# Minibinder variants against an exonuclease domain-containing protein

The target is an exonuclease domain-containing protein from Alphaproteobacteria: MNQRMWAVDVEGNGGSPPEIVELAIVEMSGLALTGRHRHWRFRPKGGITPMVSRIHGIWERDVADAPEIEDVADDVLEWLEDAPIVGHNVRVELETIGRAIPDWTPVAAYDTLRVTRRLLPGEAKHGLEYLGTALGLADAARAATGGASHSAPYDAALSAILLDHLLSPLTEAERREVLDDADILRARQGSLL

The starting design is a 63-residue minibinder: MSEFDEEFEEFEEKFRREMRYYAEKKGMTVEEFKDEFAEELEDLFREYFGDKNLGRFDKFINE

Predicted complex (target, then binder):
């Protein structure tokens, strides 16, 4: 009945193309958090630029002994298989994870940024942390993983909580419409015609 | 063009690219990103170019 989904967030190294330094995955059953979550830090091949380190707080020294993502790809895949992912501007996660783990075949990718633009068109800002505060969701997100604001665990949990907040008042039919519109993999398939 | 001017132009190009990427990742405009992380960006600029060049940072961040 309630389908499993993986709420995800990554922090990058500032490269071009970006490499993943931190990945968090939070399990959902339907729209509800299950309490299961997983978190990795990785050593990027290209290092971490000082700008992004100041933003997310992860420096090259912090990940000097961390695995490269390719070395633990099977562990990551166990947390991403057979279910959609959820994230705020989730194209970033699709591209960075897909580049690092080419064998991953995502089921669907629901973009909470698209959901907020559809359901909150009058809101001046749609950044994840802004909406978390504006909608009163920050405490729940902090409690879900114990993570600090702007950390991958916090942001992944907040994306899930945001999706639940926005979709819970809707009928099943309306939820399906919103999720179909938010699925950025559907948009890719349509553009190939 | 001086060596500083060339170094600053390379910094500016790289910095704008990184800002666009991170703003996009968070679902923010570049202006929202600049507002939220202004102190971090100023600290980075100071590390690269020193305190005496902060006037150029102010111009960069306000464009």
């Amino acid at each position: 009945m309630n389908q499993r989904m993986w709420a995800v967030d990554v922090e990058g190294n500032g490269g071009s193309p970006p490499e993943i330094v931190e990945l968090a995955i939070v399990e959902m059953s339907g729209l509800a958090l299950t309490g299961r979550h997983r978190h990795w830090r990785f050593r990027p091949k290209g290092g971490i630029t000082p700008m992004v380190s100041r933003i997310h707080g992860i420096w090259e020294r912090d990940v000097a002994d961390a695995p490269e993502i390719e070395d633990v790809a099977d562990d990551v895949l166990e947390w991403l298989e057979d279910a959609p992912i959820v994230g705020h501007n989730v194209r970033v996660e699709l591209e960075t994870i897909g580049r690092a783990i080419p064998d991953w075949t995502p089921v669907a990718a629901y973009d909470t940024l698209r959901v907020t633009r559809r359901l909150l068109p009058g809101e001046a800002k749609h950044g994840l942390e802004y909406l978390g505060t504006a909608l009163g969701l920050a405490d729940a997100a902090r409690a879900a993983t114990g993570g600090a604001s702007h950390s991958a665990p916090y942001d992944a949990a907040l994306s899930a909580i945001l999706l639940d907040h926005l979709l819970s008042p809707l009928t099943e039919a309306e939820r399906r419409e919103v999720l179909d519109d938010a699925d950025i993999l559907r948009a890719r398939q349509g553009s190939l015609l | 063009m001086s060596e500083f001017d060339e170094e600053f132009e390379e910094f500016e190009e790289k910095f704008r690219r990184e800002m666009r990427y991170y703003a996009e990742k968070k679902g923010m405009t570049v202006e929202e990103f600049k507002d939220e992380f202004a102190e971090e960006l100023e600290d980075l600029f100071r590390e690269y170019f020193g305190d005496k060049n902060l006037g150029r940072f102010d111009k960069f961040i306000n464009e």

All structures and binding changes here are computed predictions, and none has been measured.

1. Introduced into the starting design, our first baseline, F15L, M19R and Y22F are a predicted setback for binding. In the baseline, F15 packs against target M51 and M19 grazes it, while Y22 rests on target V52 and I55 and hydrogen-bonds to target E11. The variant cannot be placed confidently. Losing the tyrosine hydroxyl or putting a charge beside the methionine could each be responsible.

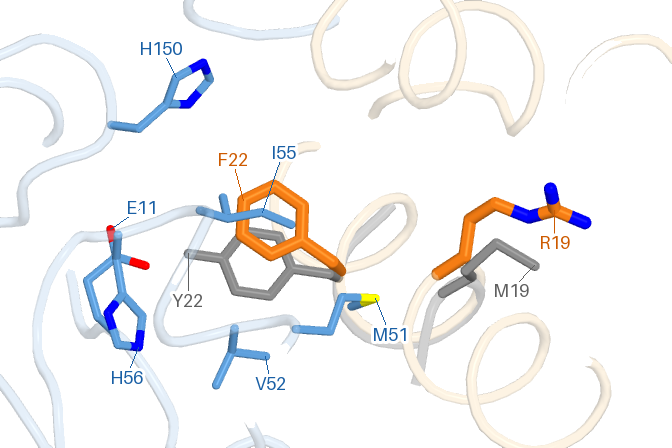
Y22F and M19R near target E11, M51, V52 and I55, with old side chains gray, new ones orange and target residues blue. The close-ups each come from a single predicted structure, whose polar contacts are dashed; only those that persist from model to model count as bonds in the text.

2. Taken together, E24K, F37Y and Y48E appear binding-neutral in the model. Position 24 keeps its hydrogen bond to target N89, a backbone interaction that survives the charge reversal. Y37 still lies against target I55 and adds packing and a hydrogen bond with target H150, while E48 gives up a marginal contact with target P50. The baseline stays.

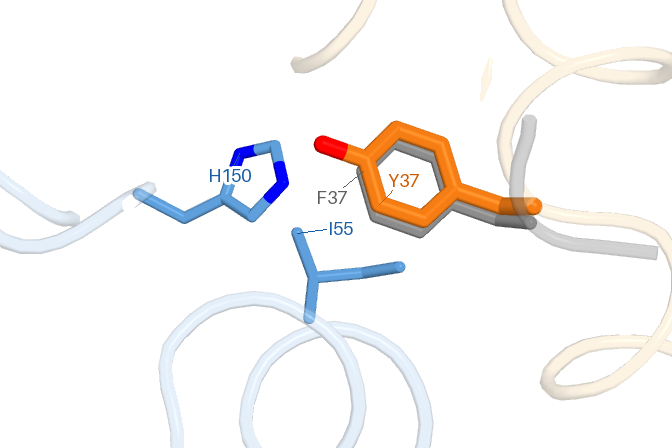
F37Y with target I55 and H150.

3. The variant with E18I, Y21K and F37R is predicted to be a far worse binder than the baseline. E18 had hydrogen-bonded to target T49, Y21 had covered target P18 and V92, and F37 had leaned on target I55. No reliable pose emerges. Isoleucine cannot make that hydrogen bond, and two aromatic rings on nonpolar surfaces become charges, so there are several plausible causes.

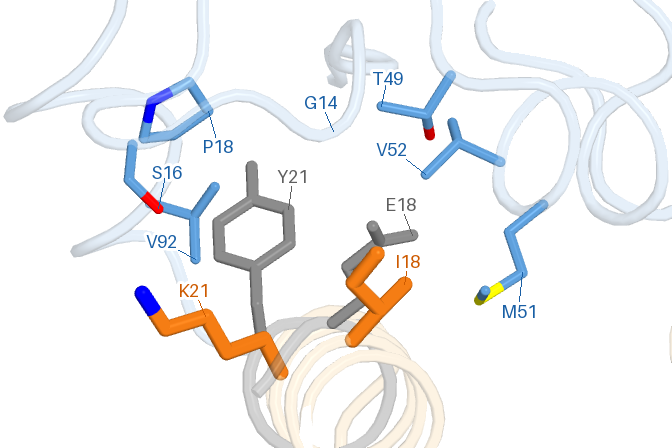
E18I and Y21K near target P18, T49, M51 and V92.

4. Put simply, E32K and F33M are expected to make the binder stick less tightly. In the baseline's second helix, E32 lies against target K125 and F33 against target I55. The variant's placement is uncertain, but a lysine facing a lysine may be repelled, and a flexible methionine may cover I55 less well than a ring.

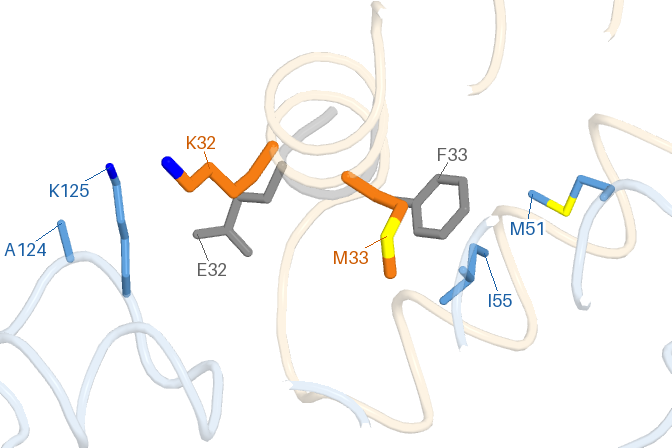
E32K and F33M near target M51, I55 and K125.

5. When you put E32D, F37Y and L41K into the binder, predicted affinity falls. The original residues touch target K125, I55 and M51, respectively, and the model finds no convincing arrangement for the new ones. Since F37Y was tolerated in variant 2, suspicion falls on the other two, particularly the charged lysine replacing a leucine against M51.

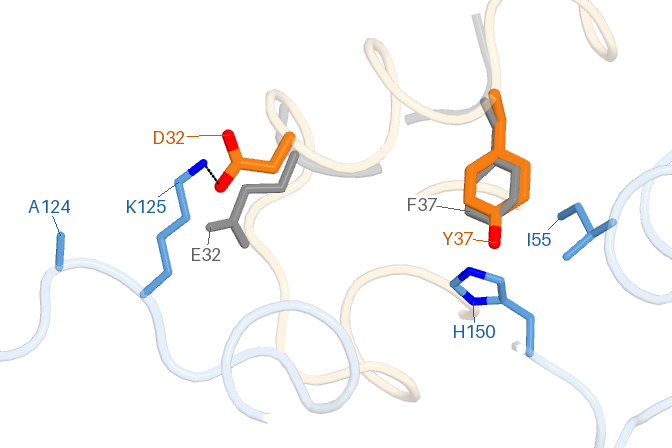
F37Y and E32D near target I55, K125 and H150.

6. F33Y, E36Q and E40K together are a computed setback for binding. Before the change, F33 contacts target I55, E36 hydrogen-bonds to target H150, and E40 lies along target R54. Afterwards the pose is too uncertain to read, so the contacts cannot tell us which replacement does the harm. The baseline is still the starting design.

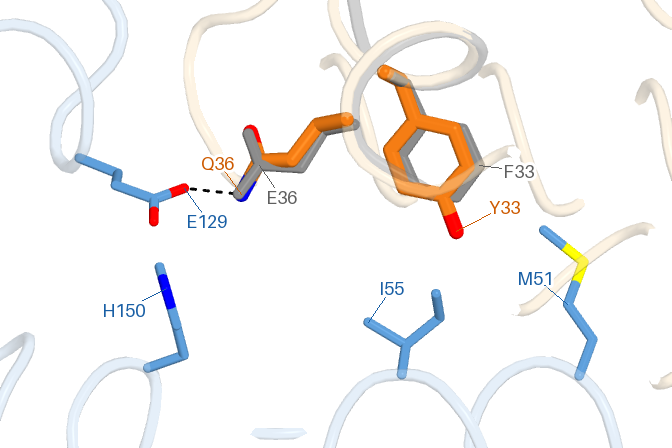
F33Y and E36Q near target M51, I55, E129 and H150.

7. As a set, F15I, E24H and F37K appear neutral for predicted binding. I15 still meets target M51, H24 keeps the backbone bond to target N89, and K37 packs on target I55, presumably through its aliphatic stem. Elsewhere, binder E40 reaches I55 and binder E36 approaches the like-charged target E129. Binder K26 loses its salt bridge to E129, and the backbone bonds from K26 and G27 to target L128 and G127 disappear, at no evident net cost. The baseline is retained.

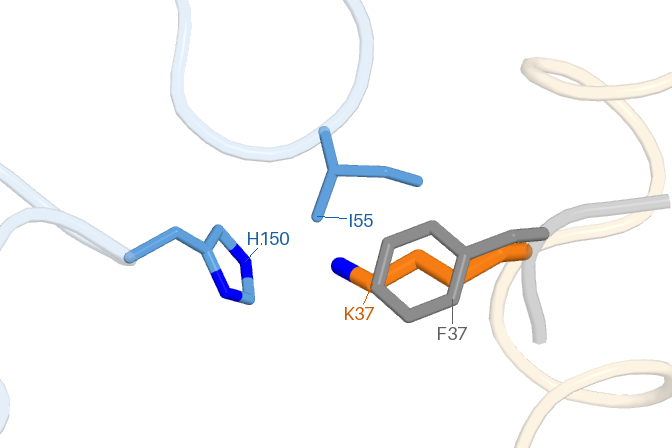
F37K with target I55 and H150.

8. The variant carrying E18A, K26E and E32R is modelled as a worse binder than the baseline. K26 had formed salt bridges with target E11, E129 and D155, so a glutamate there would probably be repelled. Alanine also removes the side-chain bond from position 18 to target T49, and arginine brings positive charge toward target K125. With no trustworthy pose, these remain inferences.

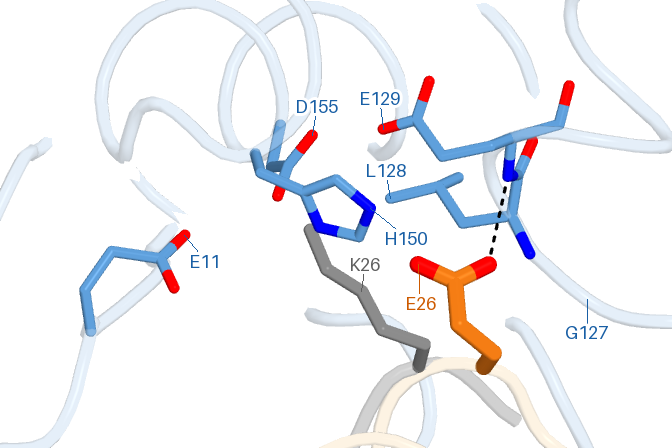
K26E near target E11, E129 and D155.

9. F4L, E40K and L44T are predicted to make the binder stick much more tightly. Position 4 has no steady target contact before or after, and K40 lies along target R54 as the glutamate did. L44 had only packed against target P50, M51 and R54, whereas T44 keeps P50 and M51 and hydrogen-bonds to R54. Binder D43 now touches that arginine too. Threonine seems suited to this boundary between nonpolar and charged surface, though its effect is not isolated. All three replacements enter the new baseline.

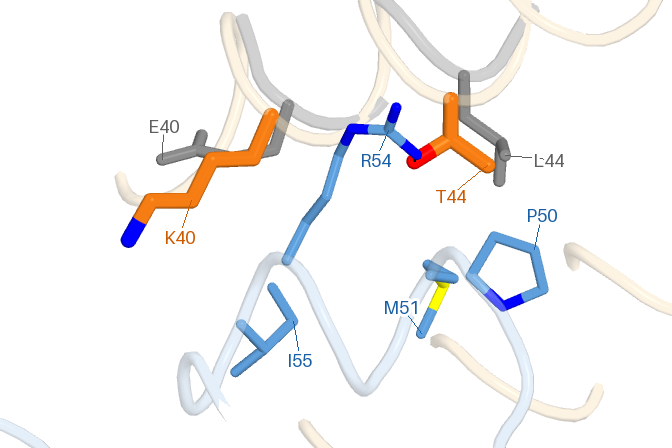
L44T and E40K with target P50, M51, R54 and I55.

10. With E18Q and D35E in the binder, predicted affinity rises. Q18 keeps the hydrogen bond to target T49 and the packing on T49 and M51, and it now reaches target G14. A neutral amide may sit more comfortably than a carboxylate on this uncharged patch. Position 35 stays clear of the target, although an indirect contribution is possible. Both replacements are carried forward.

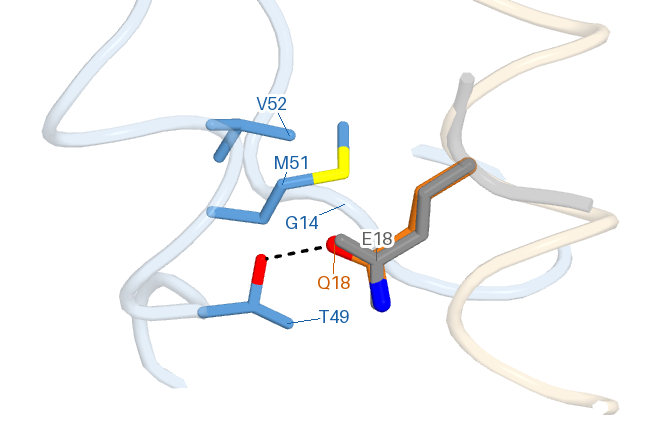
E18Q with target G14, T49, M51 and V52.

11. Introduced together, Y21W, E36D and E47Q are a predicted improvement for binding. The larger ring of W21 still covers target P18 and V92 and extends to target G12. D36 lets go of target H150. Q47 trades the salt bridge to target R54 for a hydrogen bond and packs against target P50, which binder Y48 now engages as well. The added packing plausibly outweighs the lost polar interactions, and this variant becomes the baseline.

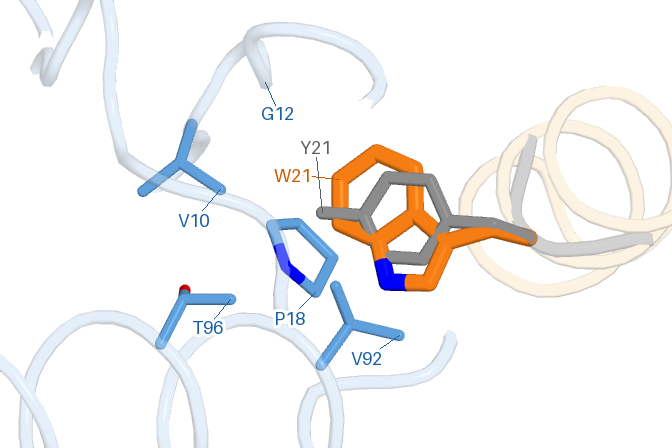
Y21W with target G12, P18 and V92.

12. Taken as a pair, W21Y and Q47E appear to disfavor binding in the model. Y21 no longer reaches target G12, and although E47 recovers the salt bridge to target R54, both it and binder Y48 lose target P50. Because D36 remains, this reversal points to W21, Q47 or both as the source of the previous gain. Both stay in the baseline.

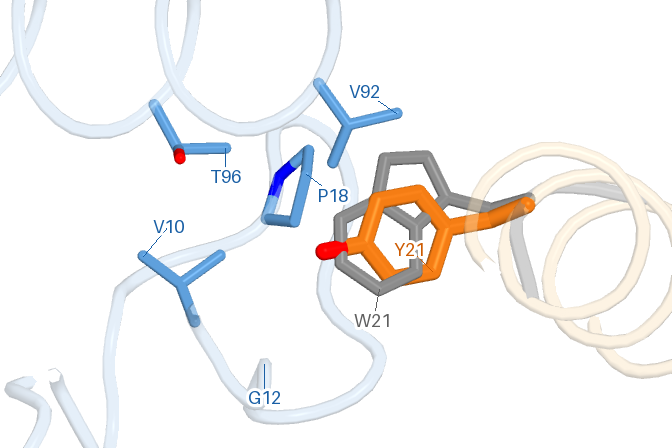
W21Y with target G12, P18 and V92.

13. The F15Y, E24P and Y48F variant is expected to be a far worse binder than the baseline. Y15 and F48 keep their contacts with target M51 and P50, though binder M19 loses M51. By this stage E24 also forms a salt bridge with target R91 and packs on target V92, and proline retains only the backbone bond to target N89. Since lysine and histidine were tolerated here earlier, I suspect distortion of the first helix by proline more than the lost charge.

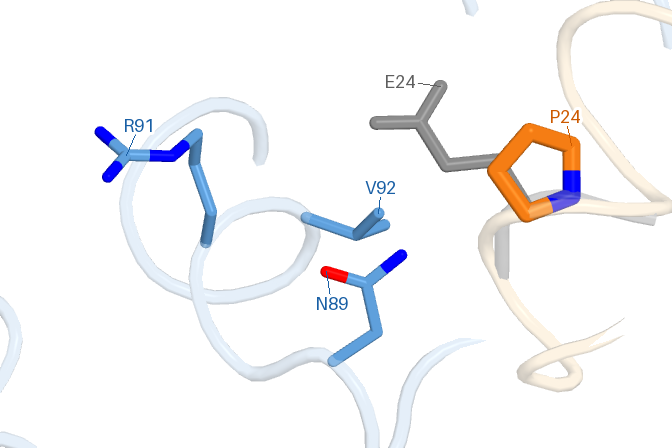
E24P with target N89, R91 and V92.

14. In the prediction, R17H and K25Q make the binder stick less tightly. H17 settles against target S16, which the arginine only brushed. K25 had formed salt bridges with D9 and E11 on a target strand and hydrogen-bonded to the V10 backbone. Q25 keeps that bond and hydrogen-bonds to D9, but it offers no charge and loses packing on V10 and E11. Binder Y22 loses target G12 and V52, and binder F33 loses target M51. Binder K26 pairs with E11, apparently without making up the difference.

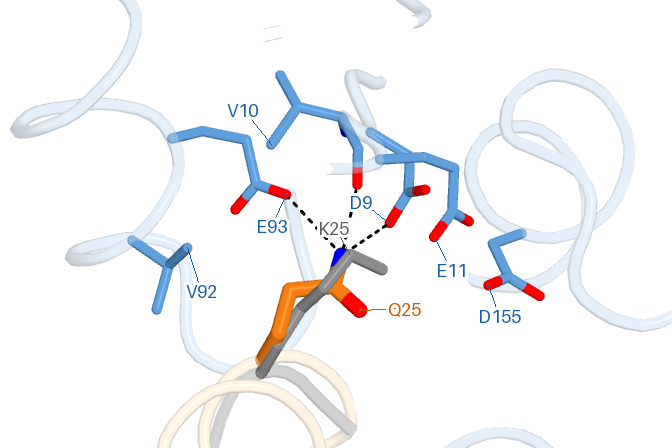
K25Q with target D9, V10, E11 and V92.

15. When Q18E and W21A go into the binder, computed affinity falls. E18 keeps target T49 and M51 but loses G14, and A21 is too short to reach the target G12, P18 and V92 surface that tryptophan covered. Binder Y22 loses its hydrogen bonds to target E11 and G12, and binder M19 slips off M51. New contacts from binder K26 to target E11 and binder K40 to target I55 do not seem to compensate.

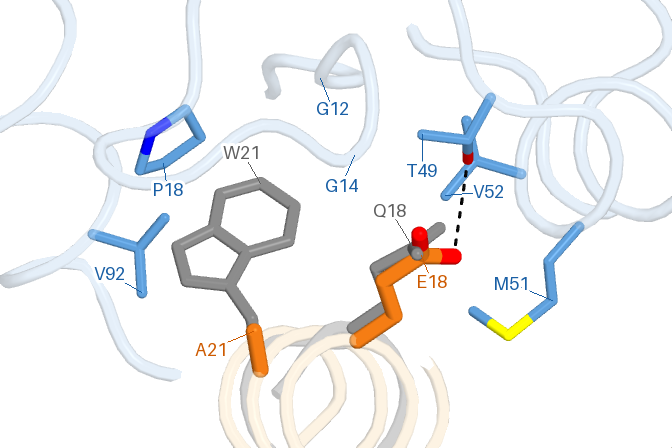
Q18E and W21A with target G12, G14, P18, T49, M51 and V92.

16. M19I, K25M and T44D together are a large predicted setback for binding. I19 only skims target M51. M25 loses the salt bridges to target D9 and E11 and the bond to the V10 backbone. It moves onto target G12 and P18, which binder W21 vacates while picking up target S16. D44 gains a salt bridge to target R54 but loses target P50. Alongside variant 14, this suggests that position 25 needs its positive charge, though neither variant changes it alone.

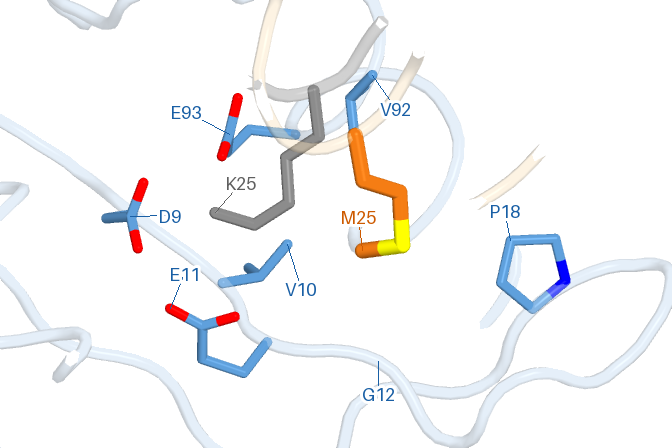
K25M with target D9, V10, E11, G12, P18 and V92.

17. Taken together, F15V, E32D and Q47W appear to weaken predicted binding. V15 and D32 still touch target M51 and K125. W47, however, loses the hydrogen bond to target R54 and the packing on target P50, barely reaching the arginine, and binder T44 also leaves P50. The bulky ring probably fits this edge poorly, though the smaller residues at 15 and 32 may contribute. The baseline stands.

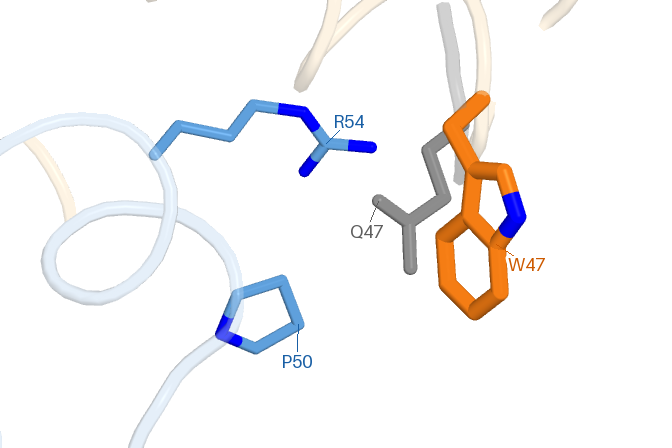
Q47W with target P50 and R54.

The best design overall is variant 11, which carries F4L, E18Q, Y21W, D35E, E36D, E40K, L44T and E47Q. It has a confidently modelled interface and is predicted to bind far better than the start.

Its sequence is: MSELDEEFEEFEEKFRRQMRWYAEKKGMTVEEFKEDFAEKLEDTFRQYFGDKNLGRFDKFINE

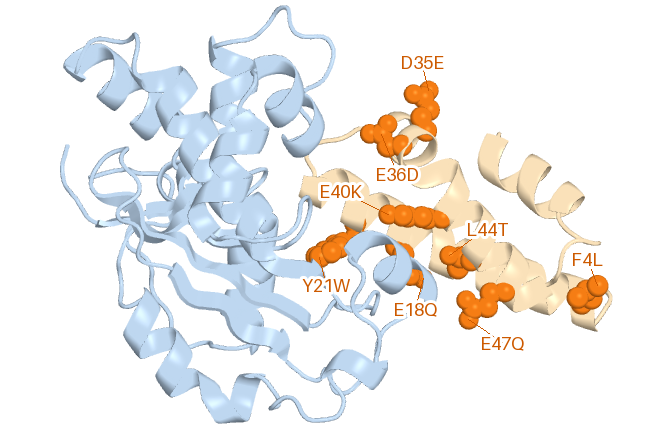
The whole final complex, with the target pale blue, the binder pale orange and side chains that differ from the start as orange spheres.

For the binder's first helix, the predictions favor a lysine at 25 facing target D9 and E11, and a large aromatic at 21, preferably tryptophan, over target G12, P18 and V92. Beside them, tyrosine at 22 links target E11 and G12 to V52 and I55, and glutamine at 18 bonds to target T49. Positions 24, 26 and 27 supply backbone hydrogen bonds to target N89, L128 and G127.

Target M51 and I55 are best matched by nonpolar side chains at binder positions 15, 19, 33 and 41, while 37 also tolerates tyrosine or lysine. At target P50 and R54, the predictions favor neutral polar residues that both pack and hydrogen-bond, as T44 and Q47 do. Variants that put a salt bridge there at the expense of P50 fare worse.

The predictions argue against a neutral residue at 25, a small one at 21, proline at 24 and a bulky ring at 47. More tentatively, they disfavor an acid at 26 and positive charge at 19, 32 or 41. Because every variant combines replacements, each preference for a single position is an inference.